Q: The target is an HTH merR-type domain-containing protein from bacteria.

Target sequence: MKSFFTPKEVARIIDISYRQIQYWDKTNFIKPSYRRKSKYRLYTFTDLFQLKISKVLRKHGFSIQKLRTTIENLRKLLPQVNHPLIELTFLIDEHKILVFNGDVVMDEKAGESYIKFRVKNLRTEVDSIYPSVETSSFISENRVSFG

Starting nanobody binder, numbered sequentially: QVQLVESGGGLVQAGDSLRLSCAASGRTSSLYVMAWFRQAPGKEREFVAAINLDDGRTYYADSVRGRFTISKDNAKNTVNLRMNSLKSEDTAIYYCAATDLDLEDIDEIKRNMQYWGQGTQVTVSS

Predicted complex (target, then binder):
Amino acid sequence: MKSFFTPKEVARIIDISYRQIQYWDKTNFIKPSYRRKSKYRLYTFTDLFQLKISKVLRKHGFSIQKLRTTIENLRKLLPQVNHPLIELTFLIDEHKILVFNGDVVMDEKAGESYIKFRVKNLRTEVDSIYPSVETSSFISENRVSFG
Amino acid sequence: QVQLVESGGGLVQAGDSLRLSCAASGRTSSLYVMAWFRQAPGKEREFVAAINLDDGRTYYADSVRGRFTISKDNAKNTVNLRMNSLKSEDTAIYYCAATDLDLEDIDEIKRNMQYWGQGTQVTVSS
């Protein structure tokens, strides 16, 4: 599975400009997890998920200040979850972040204020743009087993 | 690429009102801020007003605060500038501008506009 993304790939997946990606790095909002040779930004899938959440929440009218607080809280939460990120669903409103293992079906009335982020959906979006190709196993056959 | 087209300029008398419109077309989904600037003959281009397209927050130069109102039409990718109580010093070419940066303050807005329209003339006679 593709795990690292250049800014060009981020821009294509998230549909934000290269300039906006750089701006969020420069203003310490969402930074790439790695830099190669001190200038090439590399984003992880977790970084990408934060960018996706940020775009969607802004489209739903979150102020920039509220967005920054929400993403900061998300970052504090992620290390505490004892499940693979890909299996999680996040419900986010202006006040809190709820995390569930697996999908969540919302009662229309109870879920009116929450925006749902199923992590597998982002993985599906990534794979639709950068599909995995089956790798030939021929090279792997040169390993020698010892008993 | 984004294209911006201004309309609504003209000749009016001091005290009159005028409404400018700016239509954005092309790849508009990446835009965050639209703004109006103006340039009088022999002067540098100056900021007038701006609006954030996602949260609707507005920004005004001190010289127009209380007289001009910027608004957006969510359905049409259009930003309007209603100019009330016009003065002769409001005479200028008015330019629509836009950026793909989600900017928070006037100083950043002044420095970071990426796309510019051709301008529309507003003339206020005494």
């Amino acid at each position: 599975m593709k795990s690292f993304f250049t800014p060009k790939e981020v821009a294509r997946i998230i549909d934000i400009s290269y300039r906006q990606i750089q701006y969020w790095d420069k203003t310490n909002f969402i930074k790439p997890s790695y830099r190669r040779k001190s200038k090439y930004r590399l984003y992880t899938f977790t970084d990408l998920f934060q960018l996706k959440i940020s775009k969607v929440l802004r489209k739903h009218g979150f102020s920039i200040q509220k967005l920054r607080t929400t993403i900061e809280n998300l970052r504090k939460l992620l290390p505490q979850v004892n499940h693979p990120l890909i299996e999680l669903t996040f419900l986010i409103d202006e006040h809190k972040i709820l995390v569930f293992n697996g999908d969540v079906v919302m009662d229309e009335k109870a879920g009116e204020s929450y925006i749902k982020f199923r992590v597998k959906n982002l993985r599906t979006e990534v794979d639709s743009i950068y599909p995995s190709v089956e790798t030939s196993s021929f090279i792997s056959e040169n390993r020698v087993s010892f008993g | 690429q984004v294209q911006l087209v201004e309309s609504g300029g003209g000749l009016v008398q001091a005290g009159d009102s005028l409404r400018l419109s700016c239509a954005a077309s092309g790849r508009t989904s990446s835009l965050y801020v639209m703004a109006w600037f103006r340039q009088a003959p022999g002067k540098e281009r100056e900021f007038v007003a701006a609006i954030n397209l996602d949260d609707g927050r507005t920004y005004y130069a001190d010289s127009v605060r209380g007289r001009f109102t910027i608004s957006k039409d969510n359905a049409k990718n259009t930003v309007n500038l209603r100019m009330n109580s016009l003065k002769s010093e409001d005479t200028a070419i008015y330019y629509c501008a836009a950026t793909d940066l989600d900017l928070e303050d006037i100083d950043e807005i002044k420095r970071n506009m990426q796309y510019w329209g051709q301008g529309t003339q507003v003339t206020v006679s005494s």

A: All structures and binding outcomes here are computed predictions, and none has been measured.

Q: Suppose the binder gets Arg27Glu/Glu108Asp. Arg27, in CDR1, salt-bridges target Asp15; Glu108, in CDR3, hydrogen-bonds to and rests against target Tyr23. What happens?

A: Predicted binding weakens, and no reliable pose emerges. Glu27 may repel Asp15, or the shorter Asp108 may miss Tyr23. The starting design remains the running best.

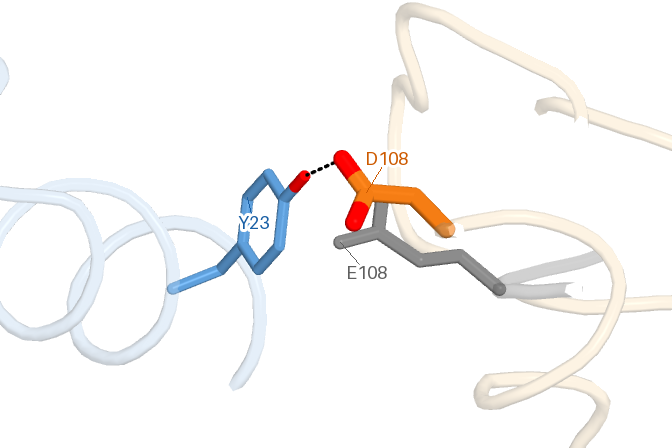
Glu108Asp beside target Tyr23, with the old side chain gray, the new one orange and target residues blue. These views use one predicted model apiece and draw its polar contacts as dashes; the text follows the consensus of the predictions, so the two can differ.

Q: Is Arg27His/Gln114Glu better than the running best? Arg27 pairs with target Asp15, and CDR3's Gln114 hydrogen-bonds to and lies against target Arg19.

A: No, it is predicted to be far poorer, with no trustworthy pose. Losing the Asp15 salt bridge could matter, though neither change is isolated.

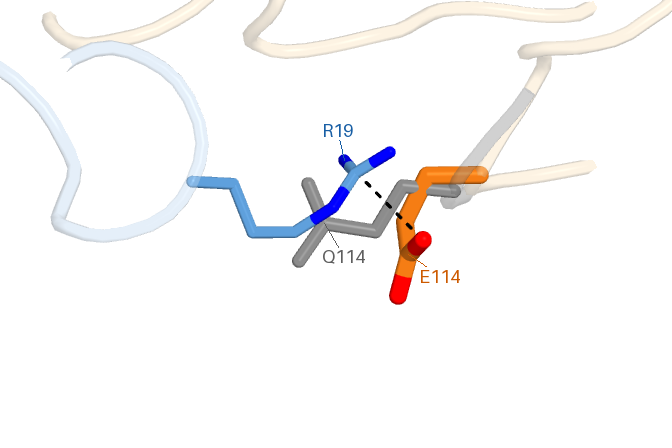
Gln114Glu beside target Arg19.

Q: Does Tyr32Arg make the binder less effective? Tyr32, in CDR1, rests on target Gln20.

A: No, more effective in the prediction, so it becomes the running best. Arg32 only grazes target Asp15 and Ile16, while binder Asp54 stops packing against target Arg58. Positive charge near Asp15 may help, but the contacts explain little.

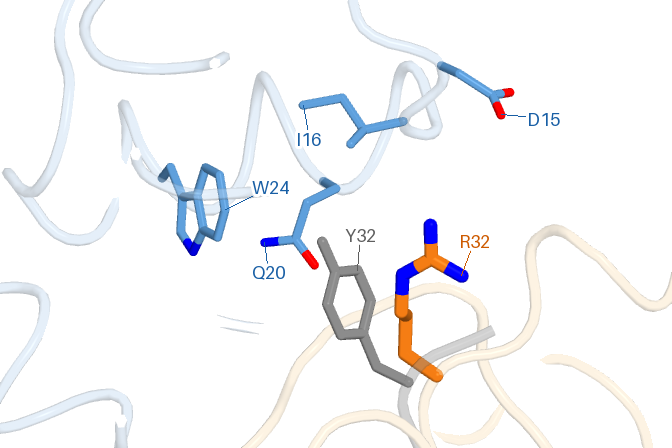
Tyr32Arg with target Asp15, Ile16, Gln20 and Trp24.

Q: Glu104Leu/Asn112Val in CDR3: keep or toss? Glu104 lies against target Ile64, and Asn112 brushes target Arg19 and Tyr23.

A: Toss; predicted binding worsens sharply, leaving no dependable pose. Two polar residues turn hydrophobic, and the lost charge at 104 may matter near the target's arginines.

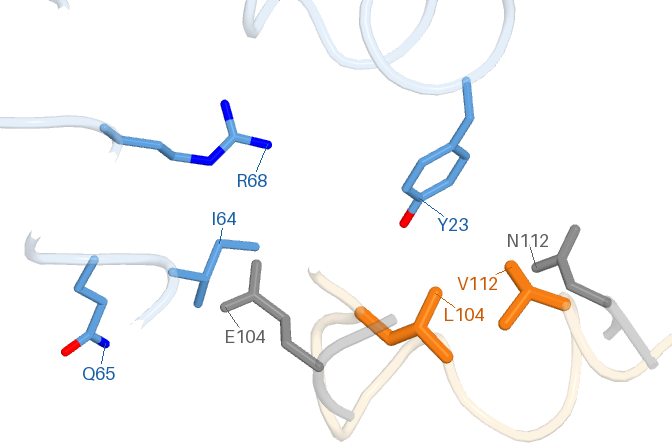
Glu104Leu/Asn112Val with target Tyr23, Ile64, Gln65 and Arg68.

Q: Suppose Leu103Tyr is introduced. CDR3's Leu103 sits against target Tyr23. How does binding respond?

A: It would probably weaken greatly, and the binder cannot be placed with confidence. The larger, more polar ring may fit less well than leucine.

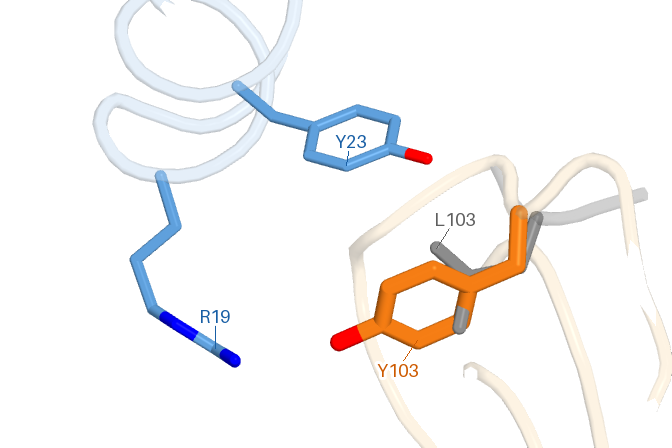
Leu103Tyr with target Arg19 and Tyr23.

Q: Does Ser30Arg/Asp55Gln beat the running best? Ser30, in CDR1, has no stable target contact; Asp55, in CDR2, salt-bridges target Arg58.

A: Yes, it is predicted to bind better, and both changes carry forward. Arg30 salt-bridges target Asp15, hydrogen-bonds to Ala11's backbone and lies across Ile16 and Ser17. Gln55 hydrogen-bonds to target Arg58 and the backbones of Arg58 and Phe62, packing against Arg58 and Gly61. Binder Glu104 also reaches Arg58. The long cation at 30 plausibly adds an anchor, though the changes come together.

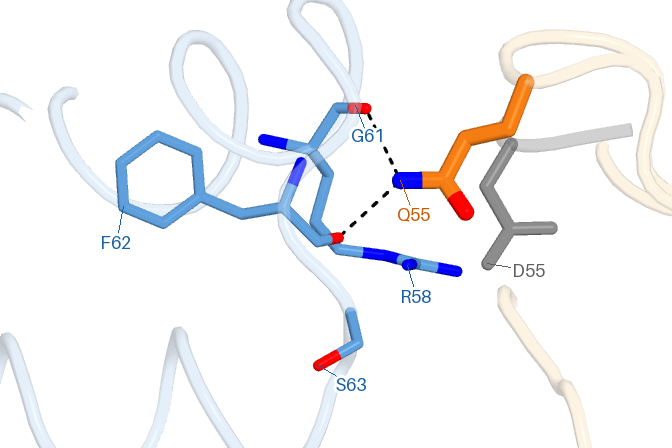
Asp55Gln with target Arg58, Gly61, Phe62 and Ser63.

Q: Does Asp100Phe/Asp102Val in CDR3 make the binder less effective? Asp100 touches and hydrogen-bonds to target Ser17 and salt-bridges Arg19. Asp102 salt-bridges target Arg58 and makes a backbone hydrogen bond with Gln20.

A: Yes, far less effective by prediction, with no reliable pose. Removing both acids probably leaves two target arginines without important partners.

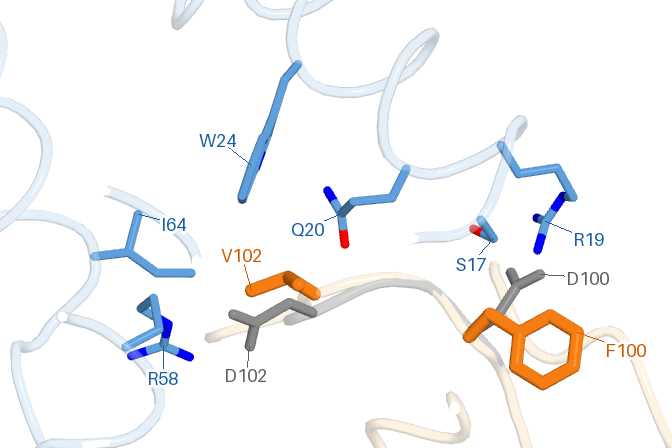
Asp100Phe/Asp102Val laid onto the earlier design's pose, with target Ser17, Arg19, Gln20 and Arg58.

Q: Asp54Tyr/Asn112Arg: keep or toss? CDR2's Asp54 rests on target Lys59, and Asn112 skims target Arg19 and Tyr23.

A: Either; predicted binding is about the same, so the running best stands. Tyr54 lies against target Arg58 and Lys59, and Arg112 against Tyr23. Binder Gln55 loses its packing and backbone hydrogen bond with Arg58, perhaps cancelling those gains.

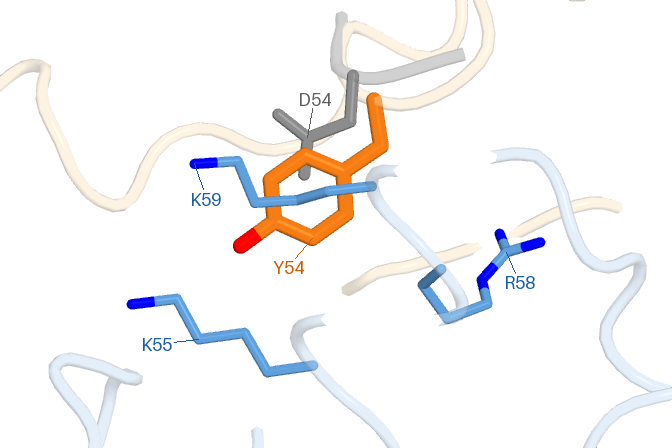
Asp54Tyr with target Lys55, Arg58 and Lys59.

Q: Suppose we introduce Glu104Asp/Gln114Val. Glu104 now salt-bridges target Arg58, hydrogen-bonds to Ile64's backbone and packs against both. Gln114 still hydrogen-bonds to and rests on target Arg19. What follows?

A: Binding would likely improve, making this the running best. Asp104 keeps the salt bridge and both Ile64 contacts, and Val114 touches Arg19 without a hydrogen bond. Neither Asp104 nor binder Gln55 now packs against Arg58. A shorter acid may hold its partners with less flexibility, but the contacts don't explain the gain.

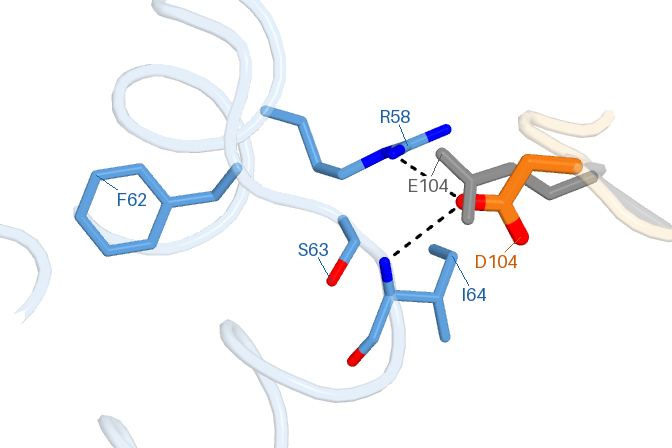
Glu104Asp with target Arg58, Phe62, Ser63 and Ile64.

Q: Is Asp100His/Asn112Leu the better binder? Asp100 holds target Ser17 and Arg19, while Asn112 just grazes target Tyr23.

A: No, it is predicted to be much poorer, and its pose is uncertain. Histidine lacks the negative charge that Arg19 seems to need, though Leu112 could contribute.

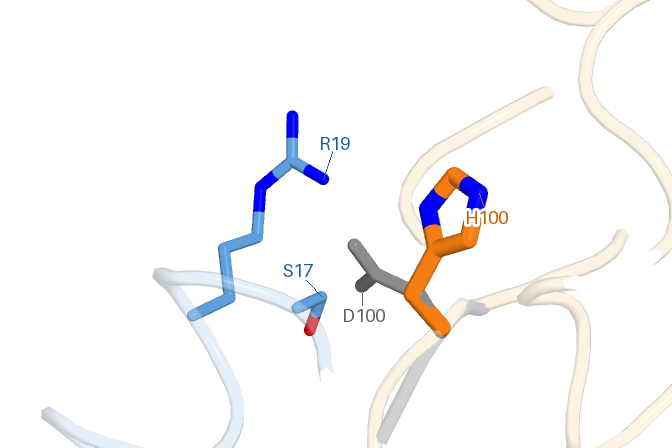
Asp100His laid onto the earlier design's pose, with target Ser17 and Arg19.

Q: Does Gln55Asp make the binder less effective? Gln55 hydrogen-bonds to target Arg58 and the Arg58 and Phe62 backbones, and touches Gly61.

A: No, about equally effective in the prediction; Gln55 stays. Asp55 salt-bridges Arg58 and packs against it and Gly61. Binder Ser29 and Arg30 gain contacts with target Asp15, and binder Asp54 with Arg58. However, binder Asp104 loses its Arg58 salt bridge and Ile64 hydrogen bond, and binder Glu108 its bond to target Tyr23. This even trade suggests Arg30 drove the earlier Ser30Arg/Asp55Gln gain.

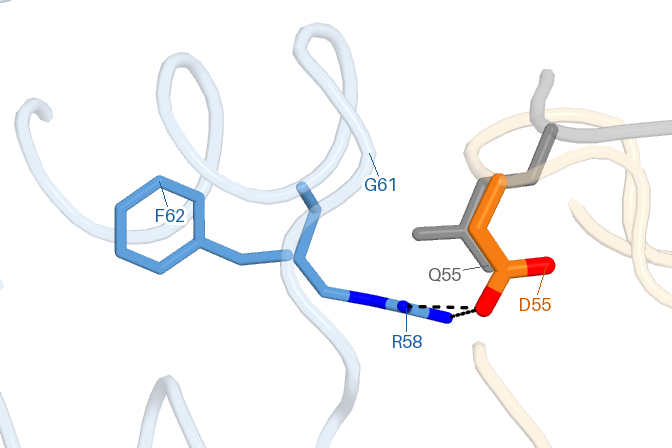
Gln55Asp with target Arg58, Gly61 and Phe62.

Q: Asp100Ile/Asn112His: keep or toss? Asp100 bonds with target Ser17 and Arg19, and Asn112 brushes target Tyr23.

A: Toss; predicted binding falls steeply, without a credible pose. Isoleucine's side chain can form neither polar bond, a likely cause, although His112's part is unknown.

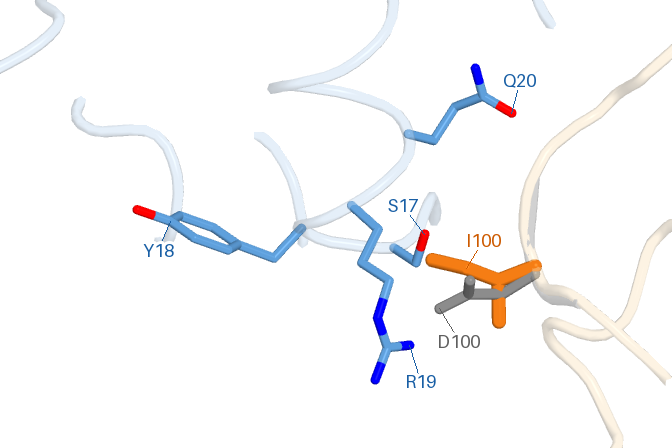
Asp100Ile laid onto the earlier design's pose, with target Ser17, Tyr18, Arg19 and Gln20.

Q: Suppose the binder carries Asp100Leu/Leu101Tyr. Beside Asp100's bonds to target Ser17 and Arg19, Leu101 nestles against target Arg19, Gln20 and Tyr23. What happens?

A: Binding would probably weaken greatly; no pose is reliable. Leucine resembles aspartate in shape but has no charge, and Tyr101 may also crowd the site.

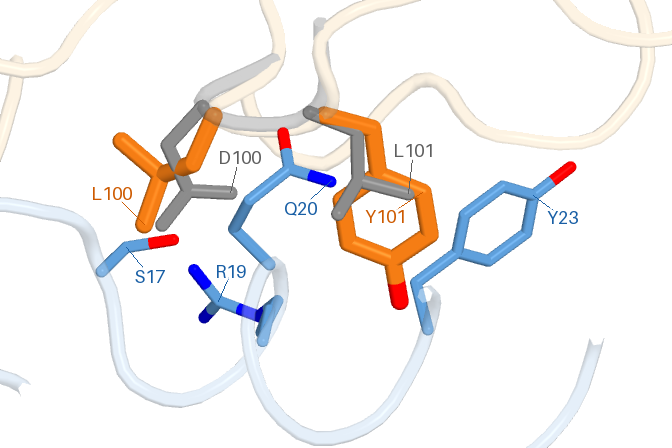
Asp100Leu/Leu101Tyr laid onto the earlier design's pose, with target Ser17, Arg19, Gln20 and Tyr23.

Q: Does Gln55Trp improve on the running best? Gln55 hydrogen-bonds to target Arg58 and Phe62 and touches Gly61.

A: No, it is the poorer binder by prediction. Trp55 keeps only the Gly61 contact. Since glutamine and aspartate both serve, this position seems to need a polar partner for Arg58.

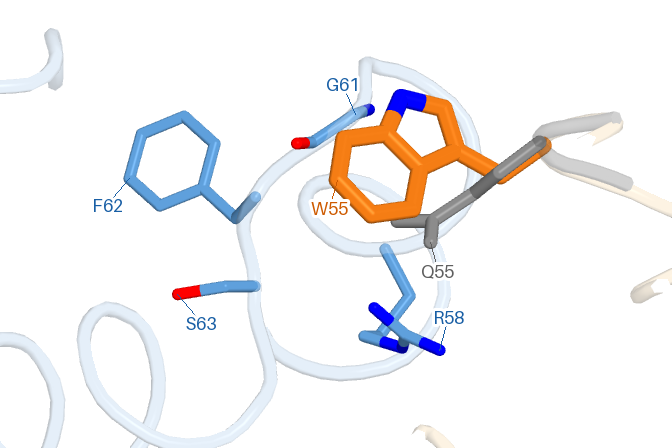
Gln55Trp with target Arg58, Gly61, Phe62 and Ser63.

Q: Does Leu103Tyr/Tyr115His make the binder less effective? Leu103 rests on target Tyr23, and CDR3's Tyr115 skims target Arg19.

A: Yes, it is predicted to be less effective. Tyr103 still meets Tyr23, and His115 has no lasting contact. Binder Arg30, Asp54 and Gln55 gain packing, but binder Leu101 and Glu108 lose contacts with Tyr23, and Val114 with Arg19. Tyrosine may displace its neighbors, consistent with its poor result alone.

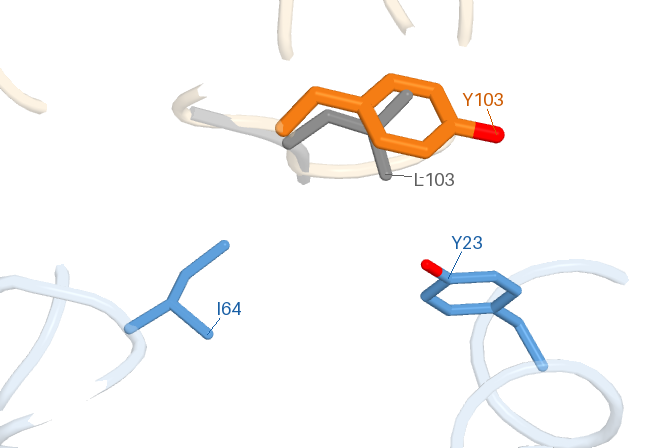
Leu103Tyr with target Tyr23 and Ile64.

Q: Asn52Glu/Arg111Lys: keep or toss? CDR2's Asn52 grazes target Arg58, while CDR3's Arg111 has no stable target contact.

A: Keep; predicted binding improves, giving a new running best. Glu52 salt-bridges Arg58, and Lys111 remains unengaged. Binder Gln55 trades its bonds to Arg58's side chain and target Phe62 for one to target Lys59's backbone. Binder Arg57 comes near the like-charged Arg58. The new salt bridge is the likelier cause, though it isn't isolated.

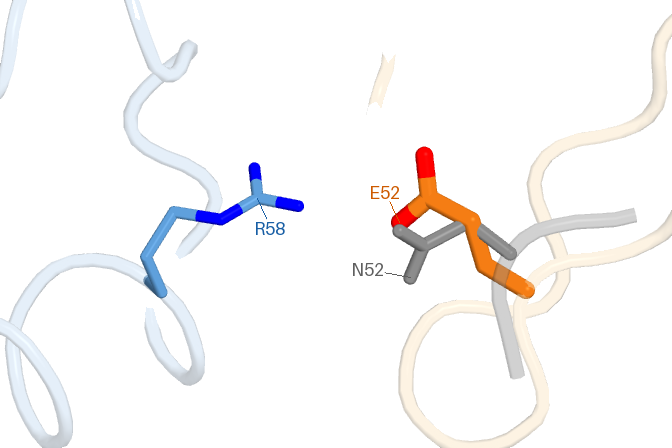
Asn52Glu beside target Arg58.

Q: Suppose Asp100Met/Leu103Ser is introduced. Asp100 engages target Ser17 and Arg19, and Leu103 lies against target Tyr23. How does binding fare?

A: It would probably weaken severely, with no dependable pose. Methionine cannot form the salt bridge, and serine may be too small to cover Tyr23.

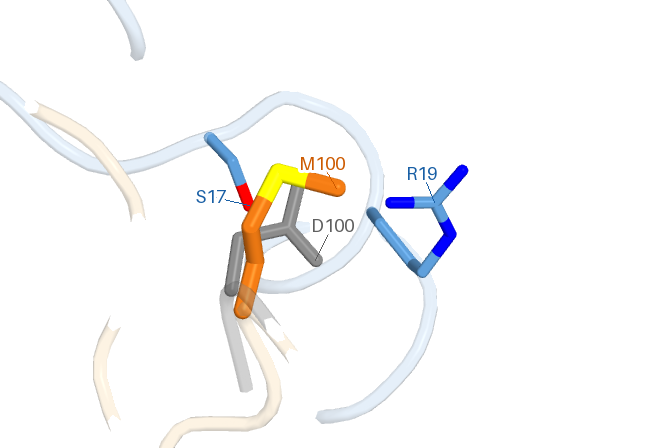
Asp100Met laid onto the earlier design's pose, with target Ser17 and Arg19.

Q: Is Glu108Phe/Asn112Asp better than the running best? Glu108 hydrogen-bonds to target Tyr23, which Asn112 only brushes.

A: No, it is predicted to be far poorer. Neither new residue holds a target contact. Binder Asp104 leaves target Arg58 for bonds with Tyr23 and Arg68, while binder Arg30 and Gln55 lose hydrogen bonds to target Ala11 and Lys59. Losing the Glu108 bond may let the interface shift.

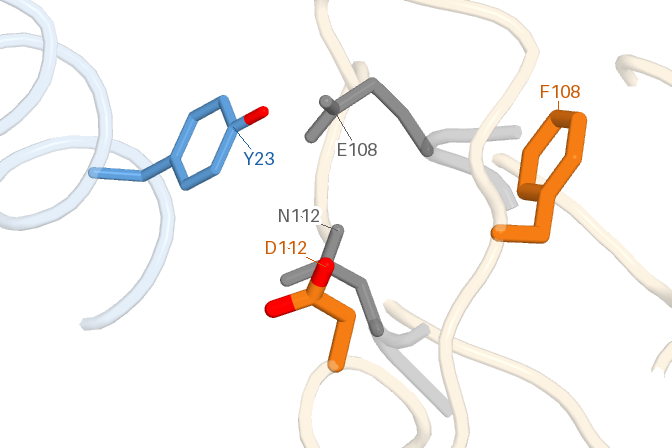
Glu108Phe/Asn112Asp beside target Tyr23.

Q: Which design is best overall?

A: The one carrying Ser30Arg/Tyr32Arg/Asn52Glu/Asp55Gln/Glu104Asp/Arg111Lys/Gln114Val. It is predicted to bind far better than the start, with a confidently modelled interface.

Final sequence: QVQLVESGGGLVQAGDSLRLSCAASGRTSRLRVMAWFRQAPGKEREFVAAIELDQGRTYYADSVRGRFTISKDNAKNTVNLRMNSLKSEDTAIYYCAATDLDLDDIDEIKKNMVYWGQGTQVTVSS

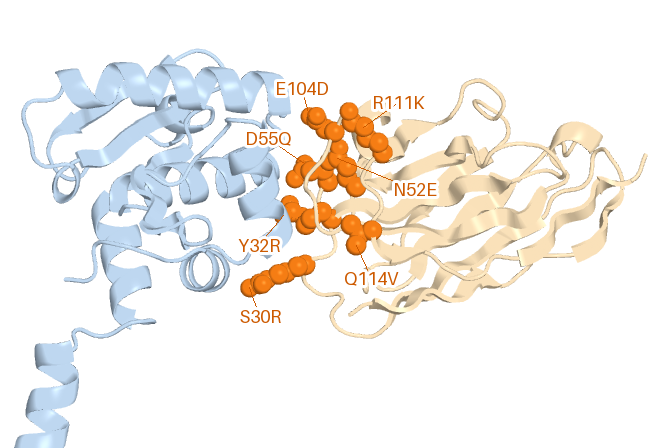
The final complex, with the target pale blue, the binder pale orange and side chains differing from the start as orange spheres.

Q: What does this target want from a binder?

A: The predictions favor acids facing its arginines: binder Asp100 at target Ser17 and Arg19, and binder Glu52, Asp102 and Asp104 around target Arg58, supported by glutamine or aspartate at 55. Near target Asp15 they favor positive charge, from binder Arg30 and perhaps Arg32. At target Tyr23 they favor binder Leu101 and Leu103 for packing and Glu108 for a hydrogen bond, while valine suffices at 114.

They disfavor bulky rings at binder positions 55 and 103, and hydrophobic replacements for the CDR3 acids. Every variant lacking Asp100 loses its predicted pose, although each also carries a second change.